The binder covers a patch of a MutT/nudix family protein from the Terrabacteria group, where a proline-containing loop runs into a helix. The loop offers nonpolar side chains and exposed backbone, while the helix presents a mix of hydrophobic, polar and acidic residues.

Target sequence: MEYIKWLRGKVGQDYVILNFAGAIIQDKLGRLLLQKRGDNHQWGFPGGCIEIGESAEETVIREVKEETGFDININGMIGVYSKYFHEYPNGDKAQTICVFFDCSLIGGEMKIDQSETLELEFFDIEQIPPLFHQQHCDALEDFLNNKRGVYR

Starting minibinder: QESWERVIRAFREIAKELKDEVSKKAYILLIKLMTAAQNHNSEEAVRPLEAFIEELREANRSGSSSKSRRRRKAEKLLERLLQALEREARQQ

The predicted pose of the binder on its target:
């Protein structure tokens, strides 16, 4: 069941608090996986909304598999990023809480989900494009500085 | 939008010229600058750039190596970029 769609059916476009899990995925060469989002054509880390009945860990593994085709190992939690605001192109508004995980690529084959993901690419750090929101920039900064267990 | 592209390109060249931990911090700032530009929010870029300039000033105070000289040159360029961003933010 898609929780965001169900919730918006009840409350419309007002601000709600939404919970997400996201993955910073490093390949064997140390490059990071980003996806170009279907909703705004901007780059971000893979992930998605925590569904009723899932943990953040279950969410991130499922969303990465669905969106990218890849299997991941979770090395640990980077942190929780909880005071960030997003206005989506369709007029929806949210305060977003995201749990970011440090992940390793362990298998699977790249498979682009046409409905939500336009492109997938591994980037060297020097070539990372703008991200769609500072929430992802802050998580990337903590990851690159080897900070873990952060609360933002 | 065209002025943002020039600022980002100039900063990317600065990041390439820096070494060690300073270069890493510069690339992190570059991503934040690009994200702020994409979101049309000059204010998002001002504080991170100010913080980075203060780090360069602190590093440059001990200032006897070739790395310090490059950092001083970068500091001056970044101060000019900050002033341009502050002007753009006030106009928004």
């Amino acid at each position: 069941m898609e929780y965001i769609k169900w919730l918006r059916g009840k409350v419309g476009q007002d601000y709600v608090i939404l919970n997400f899990a996201g993955a910073i995925i490093q390949d064997k060469l140390g490059r990071l996986l980003l996806q170009k989002r279907g909703d705004n054509h901007q780059w971000g880390f893979p992930g998605g909304c925590i569904e009723i009945g899932e943990s953040a860990e279950e969410t991130v593994i499922r969303e990465v598999k669905e969106e990218t085709g890849f299997d991941i190992n979770i090395n640990g939690m980077i942190g929780v990023y909880s005071k960030y605001f997003h206005e989506y192109p369709n007029g929806d508004k949210a305060q977003t809480i995201c749990v970011f995980f440090d992940c390793s690529l362990i298998g699977g084959e790249m498979k682009i989900d046409q409905s939500e993901t336009l492109e997938l690419e591994f980037f060297d750090i020097e070539q990372i494009p703008p991200l769609f929101h500072q929430q992802h920039c802050d998580a990337l900064e903590d990851f690159l500085n080897n900070k873990r267990g952060v609360y933002r | 939008q065209e002025s943002w592209e020039r600022v980002i390109r100039a900063f990317r060249e600065i990041a390439k010229e820096l070494k060690d931990e300073v270069s890493k911090k510069a690339y992190i700032l570059l991503i934040k600058l690009m994200t702020a530009a994409q979101n049309h929010n000059s204010e998002e870029a001002v504080r991170p750039l100010e913080a980075f300039i203060e780090e360069l000033r602190e590093a440059n105070r001990s200032g006897s190596s070739s790395k310090s000289r490059r950092r001083r040159k970068a500091e001056k360029l970044l101060e000019r970029l900050l002033q341009a961003l502050e002007r753009e933010a006030r106009q928004q």

The binder has 92 residues and lays its second helix across this patch. Mutations are always in the binder, and residues numbered above 92 always belong to the target. Every structure and binding effect here is a computer prediction rather than a measurement. Each design is made from, and compared with, the best one so far, called the incumbent.

## Design 1: M34V

M34, in helix 2, rests against the target's P130. It would seem that M34V leaves predicted affinity far lower, so the starting design stays. Valine still meets P130, and binder Y27 gains backbone hydrogen bonds to E126 and I128, but binder I31 and Q38 lose contact with target L131 and Q42, respectively. A short, branched side chain may fit this loop less well than flexible methionine.

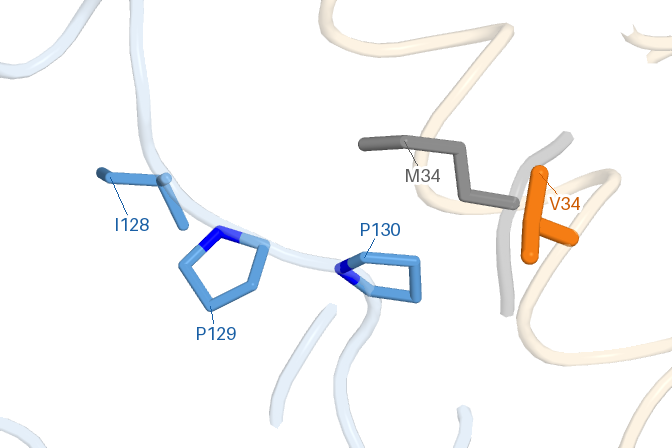
M34V beside target I128, P129 and P130, with the old side chain gray, the new one orange and target residues blue. Throughout, dashed lines are the polar contacts of just the one model drawn; the text counts only contacts that most of the models share.

## Design 2: T35W

T35, in helix 2, hydrogen-bonds to the backbone of L131 and nestles against H133, Q134 and C137. The predicted effect of T35W on binding is strongly negative, and it is dropped. The mutant cannot be placed reliably on the target, perhaps because tryptophan is too large for this enclosed site.

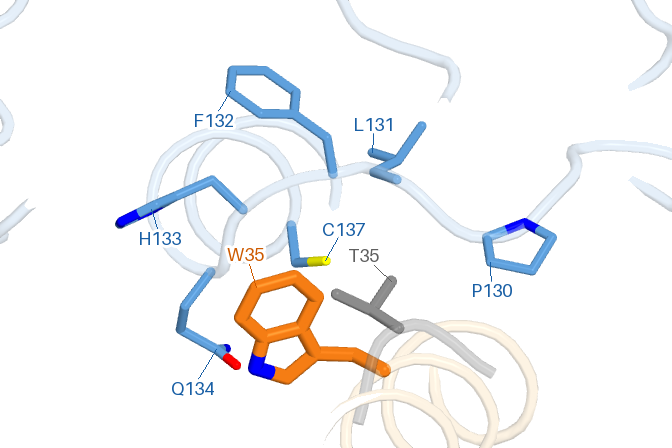
T35W among target residues P130 to Q134 and C137.

## Design 3: Q38T/E44F

Q38, in helix 2, touches target Q42 and P130 and hydrogen-bonds to the L131 backbone, while E44, in helix 3, grazes Q134. The prediction classes Q38T/E44F as roughly affinity-neutral, and the incumbent stands. T38 loses the hydrogen bond, and binder K32 and T35 lose contacts with Q134. Meanwhile F44 lies against Q134 and C137, and binder N39 bonds to target Q42. Gains and losses may cancel.

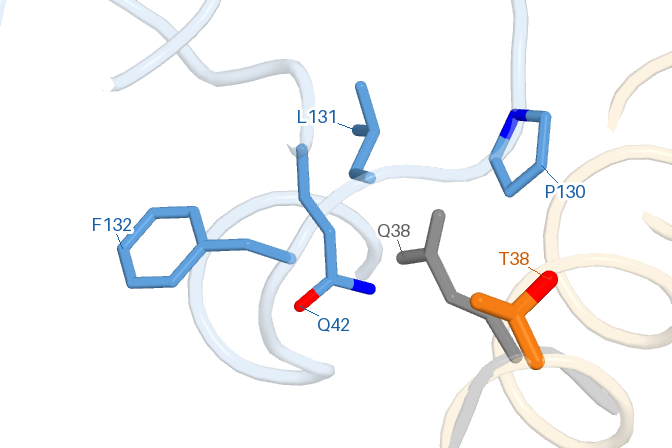
Q38T with target Q42, P130, L131 and F132.

## Design 4: K19R

K19 lies in the loop before helix 2 and has no lasting contact with the target. K19R appears to leave predicted affinity higher, and this design becomes the incumbent. Arginine makes no steady contact either, so the interface does not explain the gain.

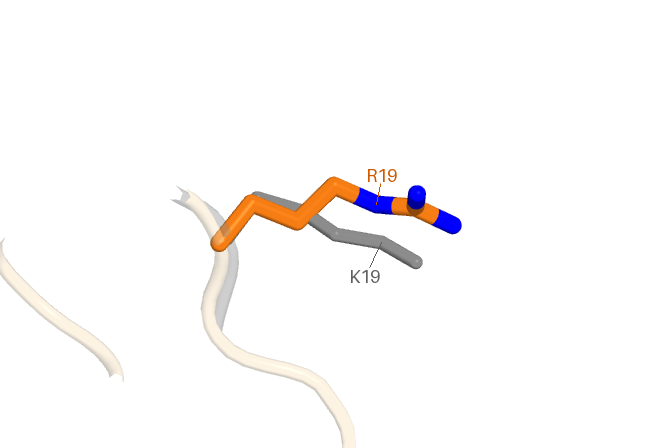
K19R, with no target residue near enough to draw.

## Design 5: K32R

K32, in helix 2, forms salt bridges with D138 and E141, leans on C137 and E141, and makes a backbone hydrogen bond to Q134. The computed effect of K32R is about neutral, so lysine stays. Arginine keeps both salt bridges and adds a hydrogen bond to Q134, suggesting that the shared positive charge is what counts.

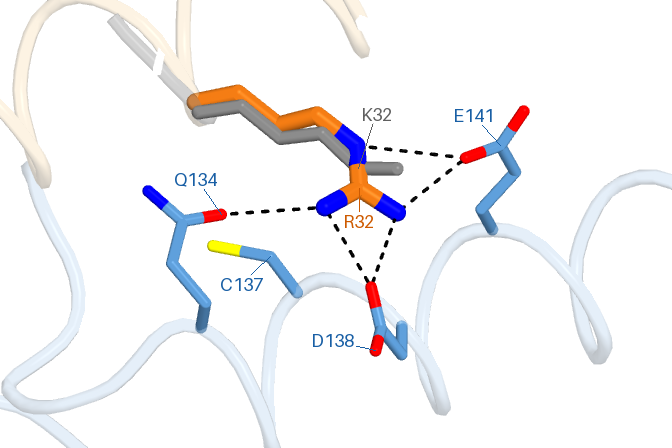
K32R with target Q134, C137, D138 and E141.

## Design 6: M34W

M34W replaces the methionine lying on P130 with the largest aromatic side chain. This mutant is predicted to be strongly affinity-reducing and is discarded. Tryptophan still touches P130, but binder K24 loses its hydrogen bond to the L144 backbone. The rigid ring may disturb how the whole helix sits.

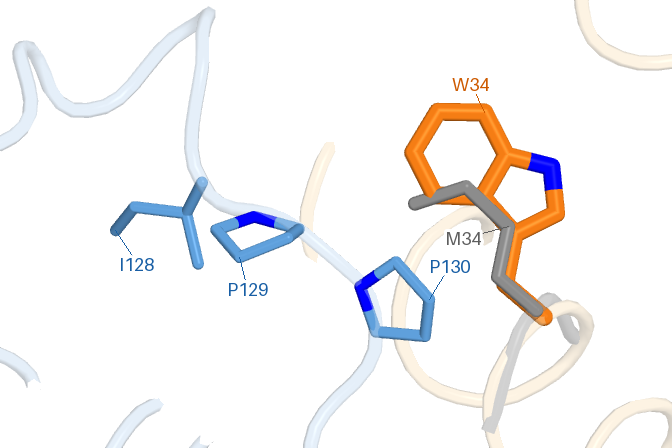
M34W beside target I128, P129 and P130.

## Design 7: E21A/A36N

Both positions are in helix 2, where E21 has no steady target partner and A36 only brushes Q134. It would seem that E21A/A36N leaves modelled affinity lower, and neither is kept. A21 remains out of contact and N36 still just brushes Q134. Binder F11 gains contacts with P129 and P130, and R12 a salt bridge with E121, but binder I31, Q38 and E44 each lose a contact. The binder may have tilted, though neither mutation can be singled out.

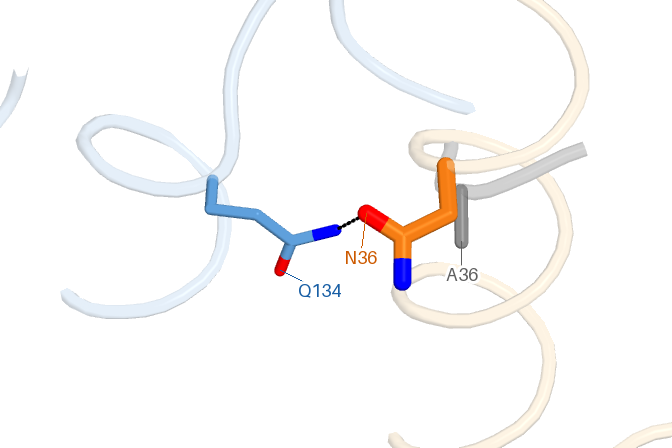
A36N next to target Q134.

## Design 8: D20G/K25Q

Neither D20, in the loop before helix 2, nor K25, within that helix, holds a steady target contact. The predicted effect of D20G/K25Q is positive, and both join K19R in the new incumbent. Q25 hydrogen-bonds to N145, while G20 makes no contact. The new bond may help, or glycine may ease the turn into the helix; the pair does not separate these possibilities.

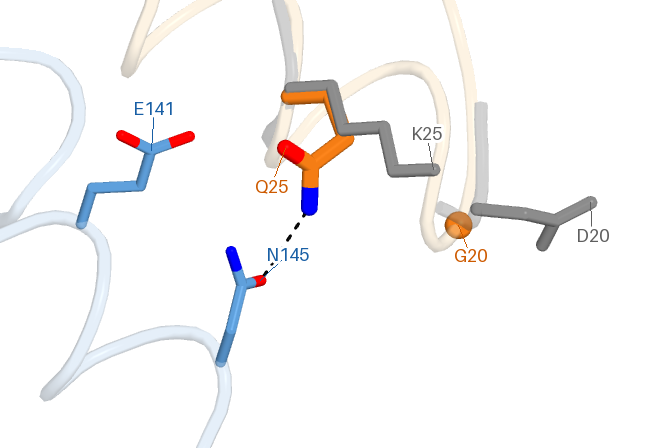
K25Q and D20G with target E141 and N145.

## Design 9: Y27I/L81Q

Y27, in helix 2, lies against E126, whereas L81, in helix 4, does not engage the target. The computed classification for Y27I/L81Q is strongly affinity-reducing, so the incumbent holds. I27 touches I125 and E126, and binder I8 reaches P130, but binder I31, M34 and E44 each lose a contact. Either removing the aromatic ring or weakening the binder's own packing with polar Q81 could be responsible.

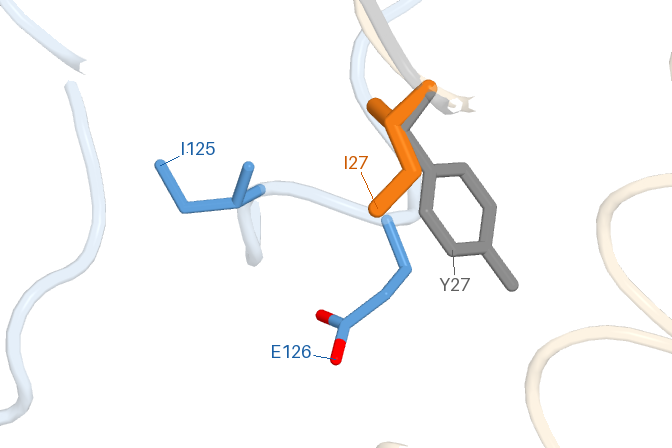
Y27I beside target I125 and E126.

## Design 10: E54G/R70K

E54, in helix 3, and R70, in helix 4, both lack steady target contacts. E54G/R70K seems to leave predicted affinity about where it was and is not adopted. The new residues also stay off the target, which probably accounts for the result, although binder E44 gains a hydrogen bond to Q134.

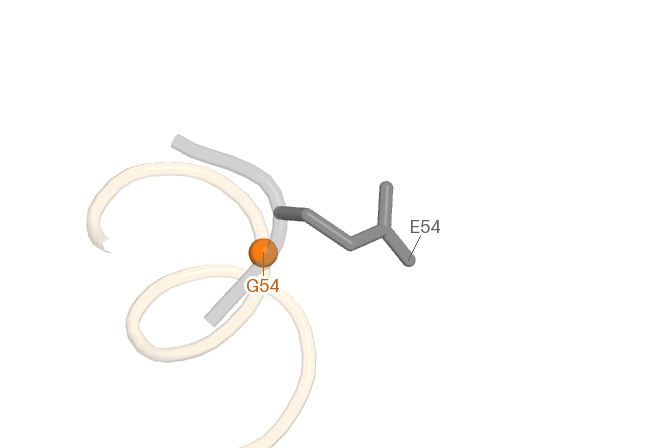
E54G, with no target residue within drawing range.

## Design 11: I31V/T35H

I31, in helix 2, sits against I128 and L131. One turn along, T35 bonds to the L131 backbone and touches H133, Q134 and C137. The expected effect of I31V/T35H is negative, and the pair is set aside. V31 adds a contact with L140, and H35 keeps threonine's contacts while also bonding to the Q134 backbone. However, binder K32 loses its hold on Q134 and C137, and K24 its packing against L144. Histidine may satisfy the backbone at the cost of displacing its neighbours, but its role is not isolated.

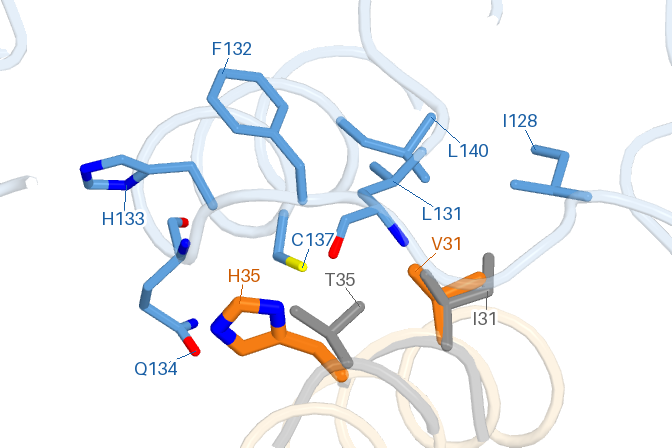
T35H and I31V with target I128, L131 to Q134, C137 and L140.

## Design 12: T35V

T35V exchanges a hydroxyl for a methyl group in the residue that bonds to the L131 backbone. The mutant is predicted to be strongly affinity-reducing, so threonine stays. No dependable bound arrangement emerges. Because valine is nearly the same size and shape, the hydrogen bond is probably the missing ingredient.

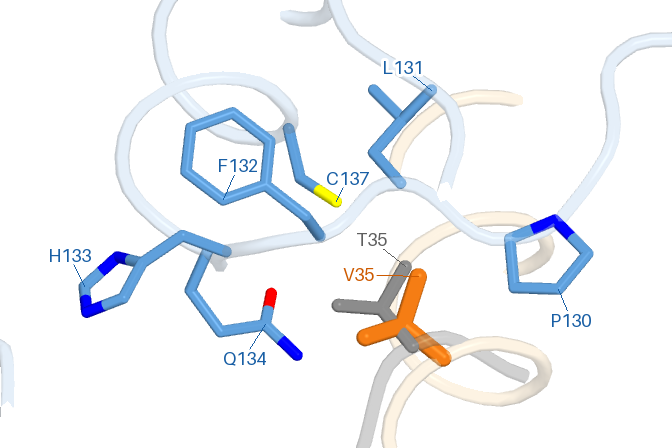
T35V overlaid on the incumbent's pose, with target P130 to Q134 and C137.

## Design 13: Q25D/E44D

Binder Q25 hydrogen-bonds to N145, and E44 rests on Q134. It would seem that Q25D/E44D leaves computed affinity far lower, and the incumbent is retained. Both aspartates scarcely reach those partners. Shorter side chains may be to blame, as may the new negative charge at position 25, near the target's E141.

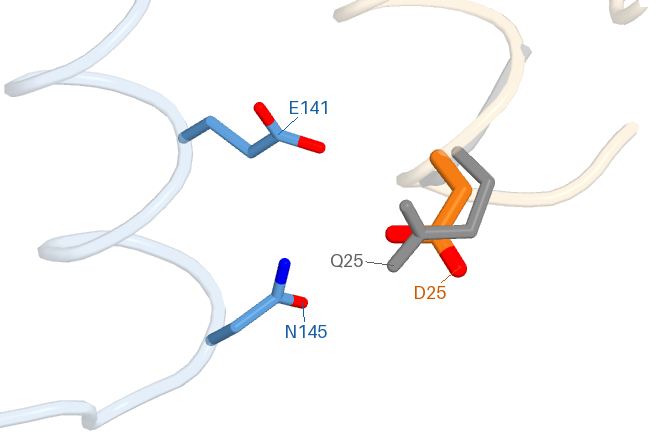
Q25D with target E141 and N145.

## Design 14: S68A

S68, in helix 4, has no persistent target contact. The modelled effect of S68A is essentially neutral, and serine is kept. Alanine makes no contact either, consistent with a position too remote to matter much.

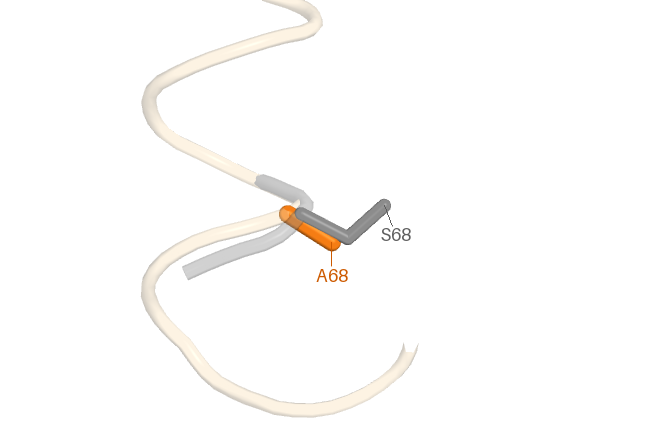
S68A, with no target residue close enough to show.

## Design 15: K24L/Q25K

In helix 2, K24 touches L144 and hydrogen-bonds to its backbone, while Q25 bonds to N145. The prediction rates K24L/Q25K as about affinity-neutral, so it is not carried forward. Both bonds disappear, but L24 still lies against L144 and binder E44 gains a hydrogen bond to Q134. The two lost bonds thus appear dispensable, or at least replaceable.

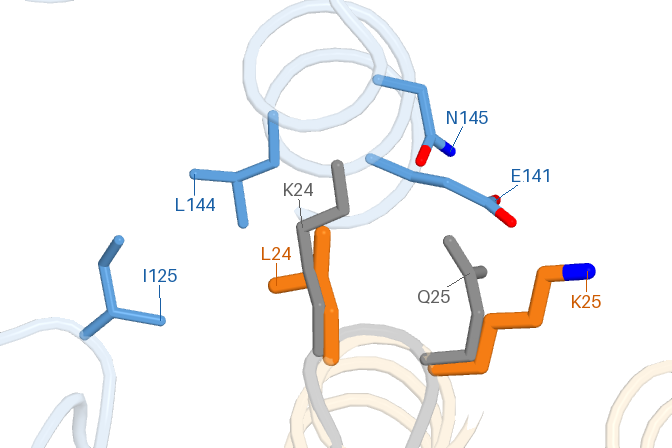
K24L and Q25K with target I125, E141, L144 and N145.

## Design 16: E21S/M34Y

In the incumbent, E21 grazes N145 and M34 spans P129 and P130. E21S/M34Y appears to leave predicted affinity lower and is dropped. S21 has no steady contact, and Y34 meets only P130. As with M34V, binder Y27 gains two bonds to the target backbone while I31 loses L131. Binder Q25 and Q38 also lose N145 and P130, respectively. The earlier results at position 34 make tyrosine the likelier cause.

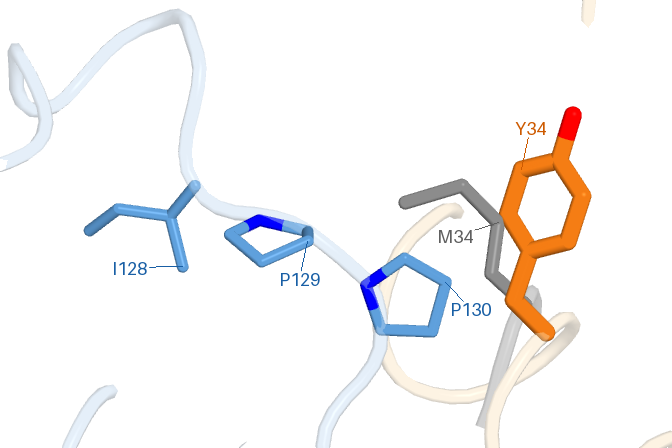
M34Y beside target I128, P129 and P130.

## Design 17: R12Y

R12, in helix 1, makes only glancing contact with E126. The predicted effect of R12Y is strongly negative, so arginine stays. The mutant has no reliable placement on the target. So light a contact hardly explains this, though arginine might support the binder's fold or attract nearby target glutamates.

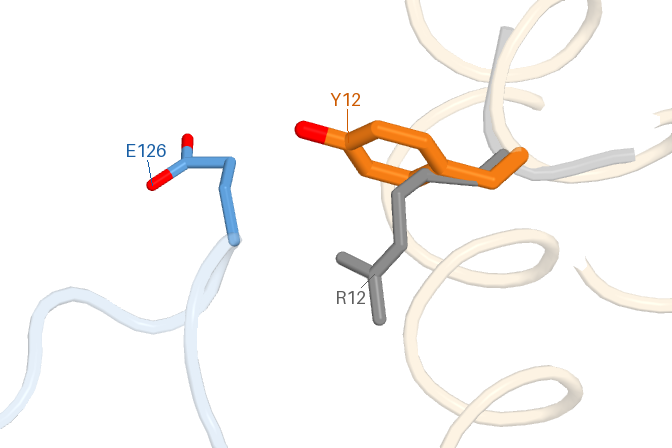
R12Y overlaid on the incumbent's pose, with target E126.

## What the target wants

The best design is design 8, carrying K19R/D20G/K25Q. It is predicted to bind better than the start, with a confidently modelled interface.

Final sequence: QESWERVIRAFREIAKELRGEVSKQAYILLIKLMTAAQNHNSEEAVRPLEAFIEELREANRSGSSSKSRRRRKAEKLLERLLQALEREARQQ

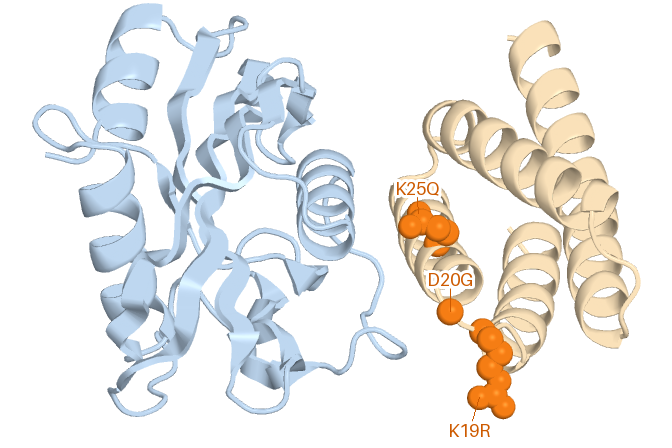
The final complex, with the target pale blue, the binder pale orange and the side chains changed by K19R/D20G/K25Q as orange spheres.

The predictions favor an interface carried by binder helix 2. Position 35 suits a small hydrogen-bonding side chain, threonine, facing the L131 backbone, and position 34 suits flexible methionine over P129 and P130. Position 32 accepts lysine or arginine opposite D138 and E141. Around them, binder Y27, I28 and I31 supply packing and Q38 and N39 bond to the target backbone, although none was tested alone.

Toward the start of that helix, the predictions favor R19 and the G20/Q25 pair, while tolerating L24 together with K25. They disfavor valine or tryptophan at 35, valine or aromatic rings at 34, tyrosine at 12, and the combinations Y27I/L81Q, Q25D/E44D and E21A/A36N. Above all, they argue against adding contacts at the expense of those that helix 2 already makes at the centre of the patch.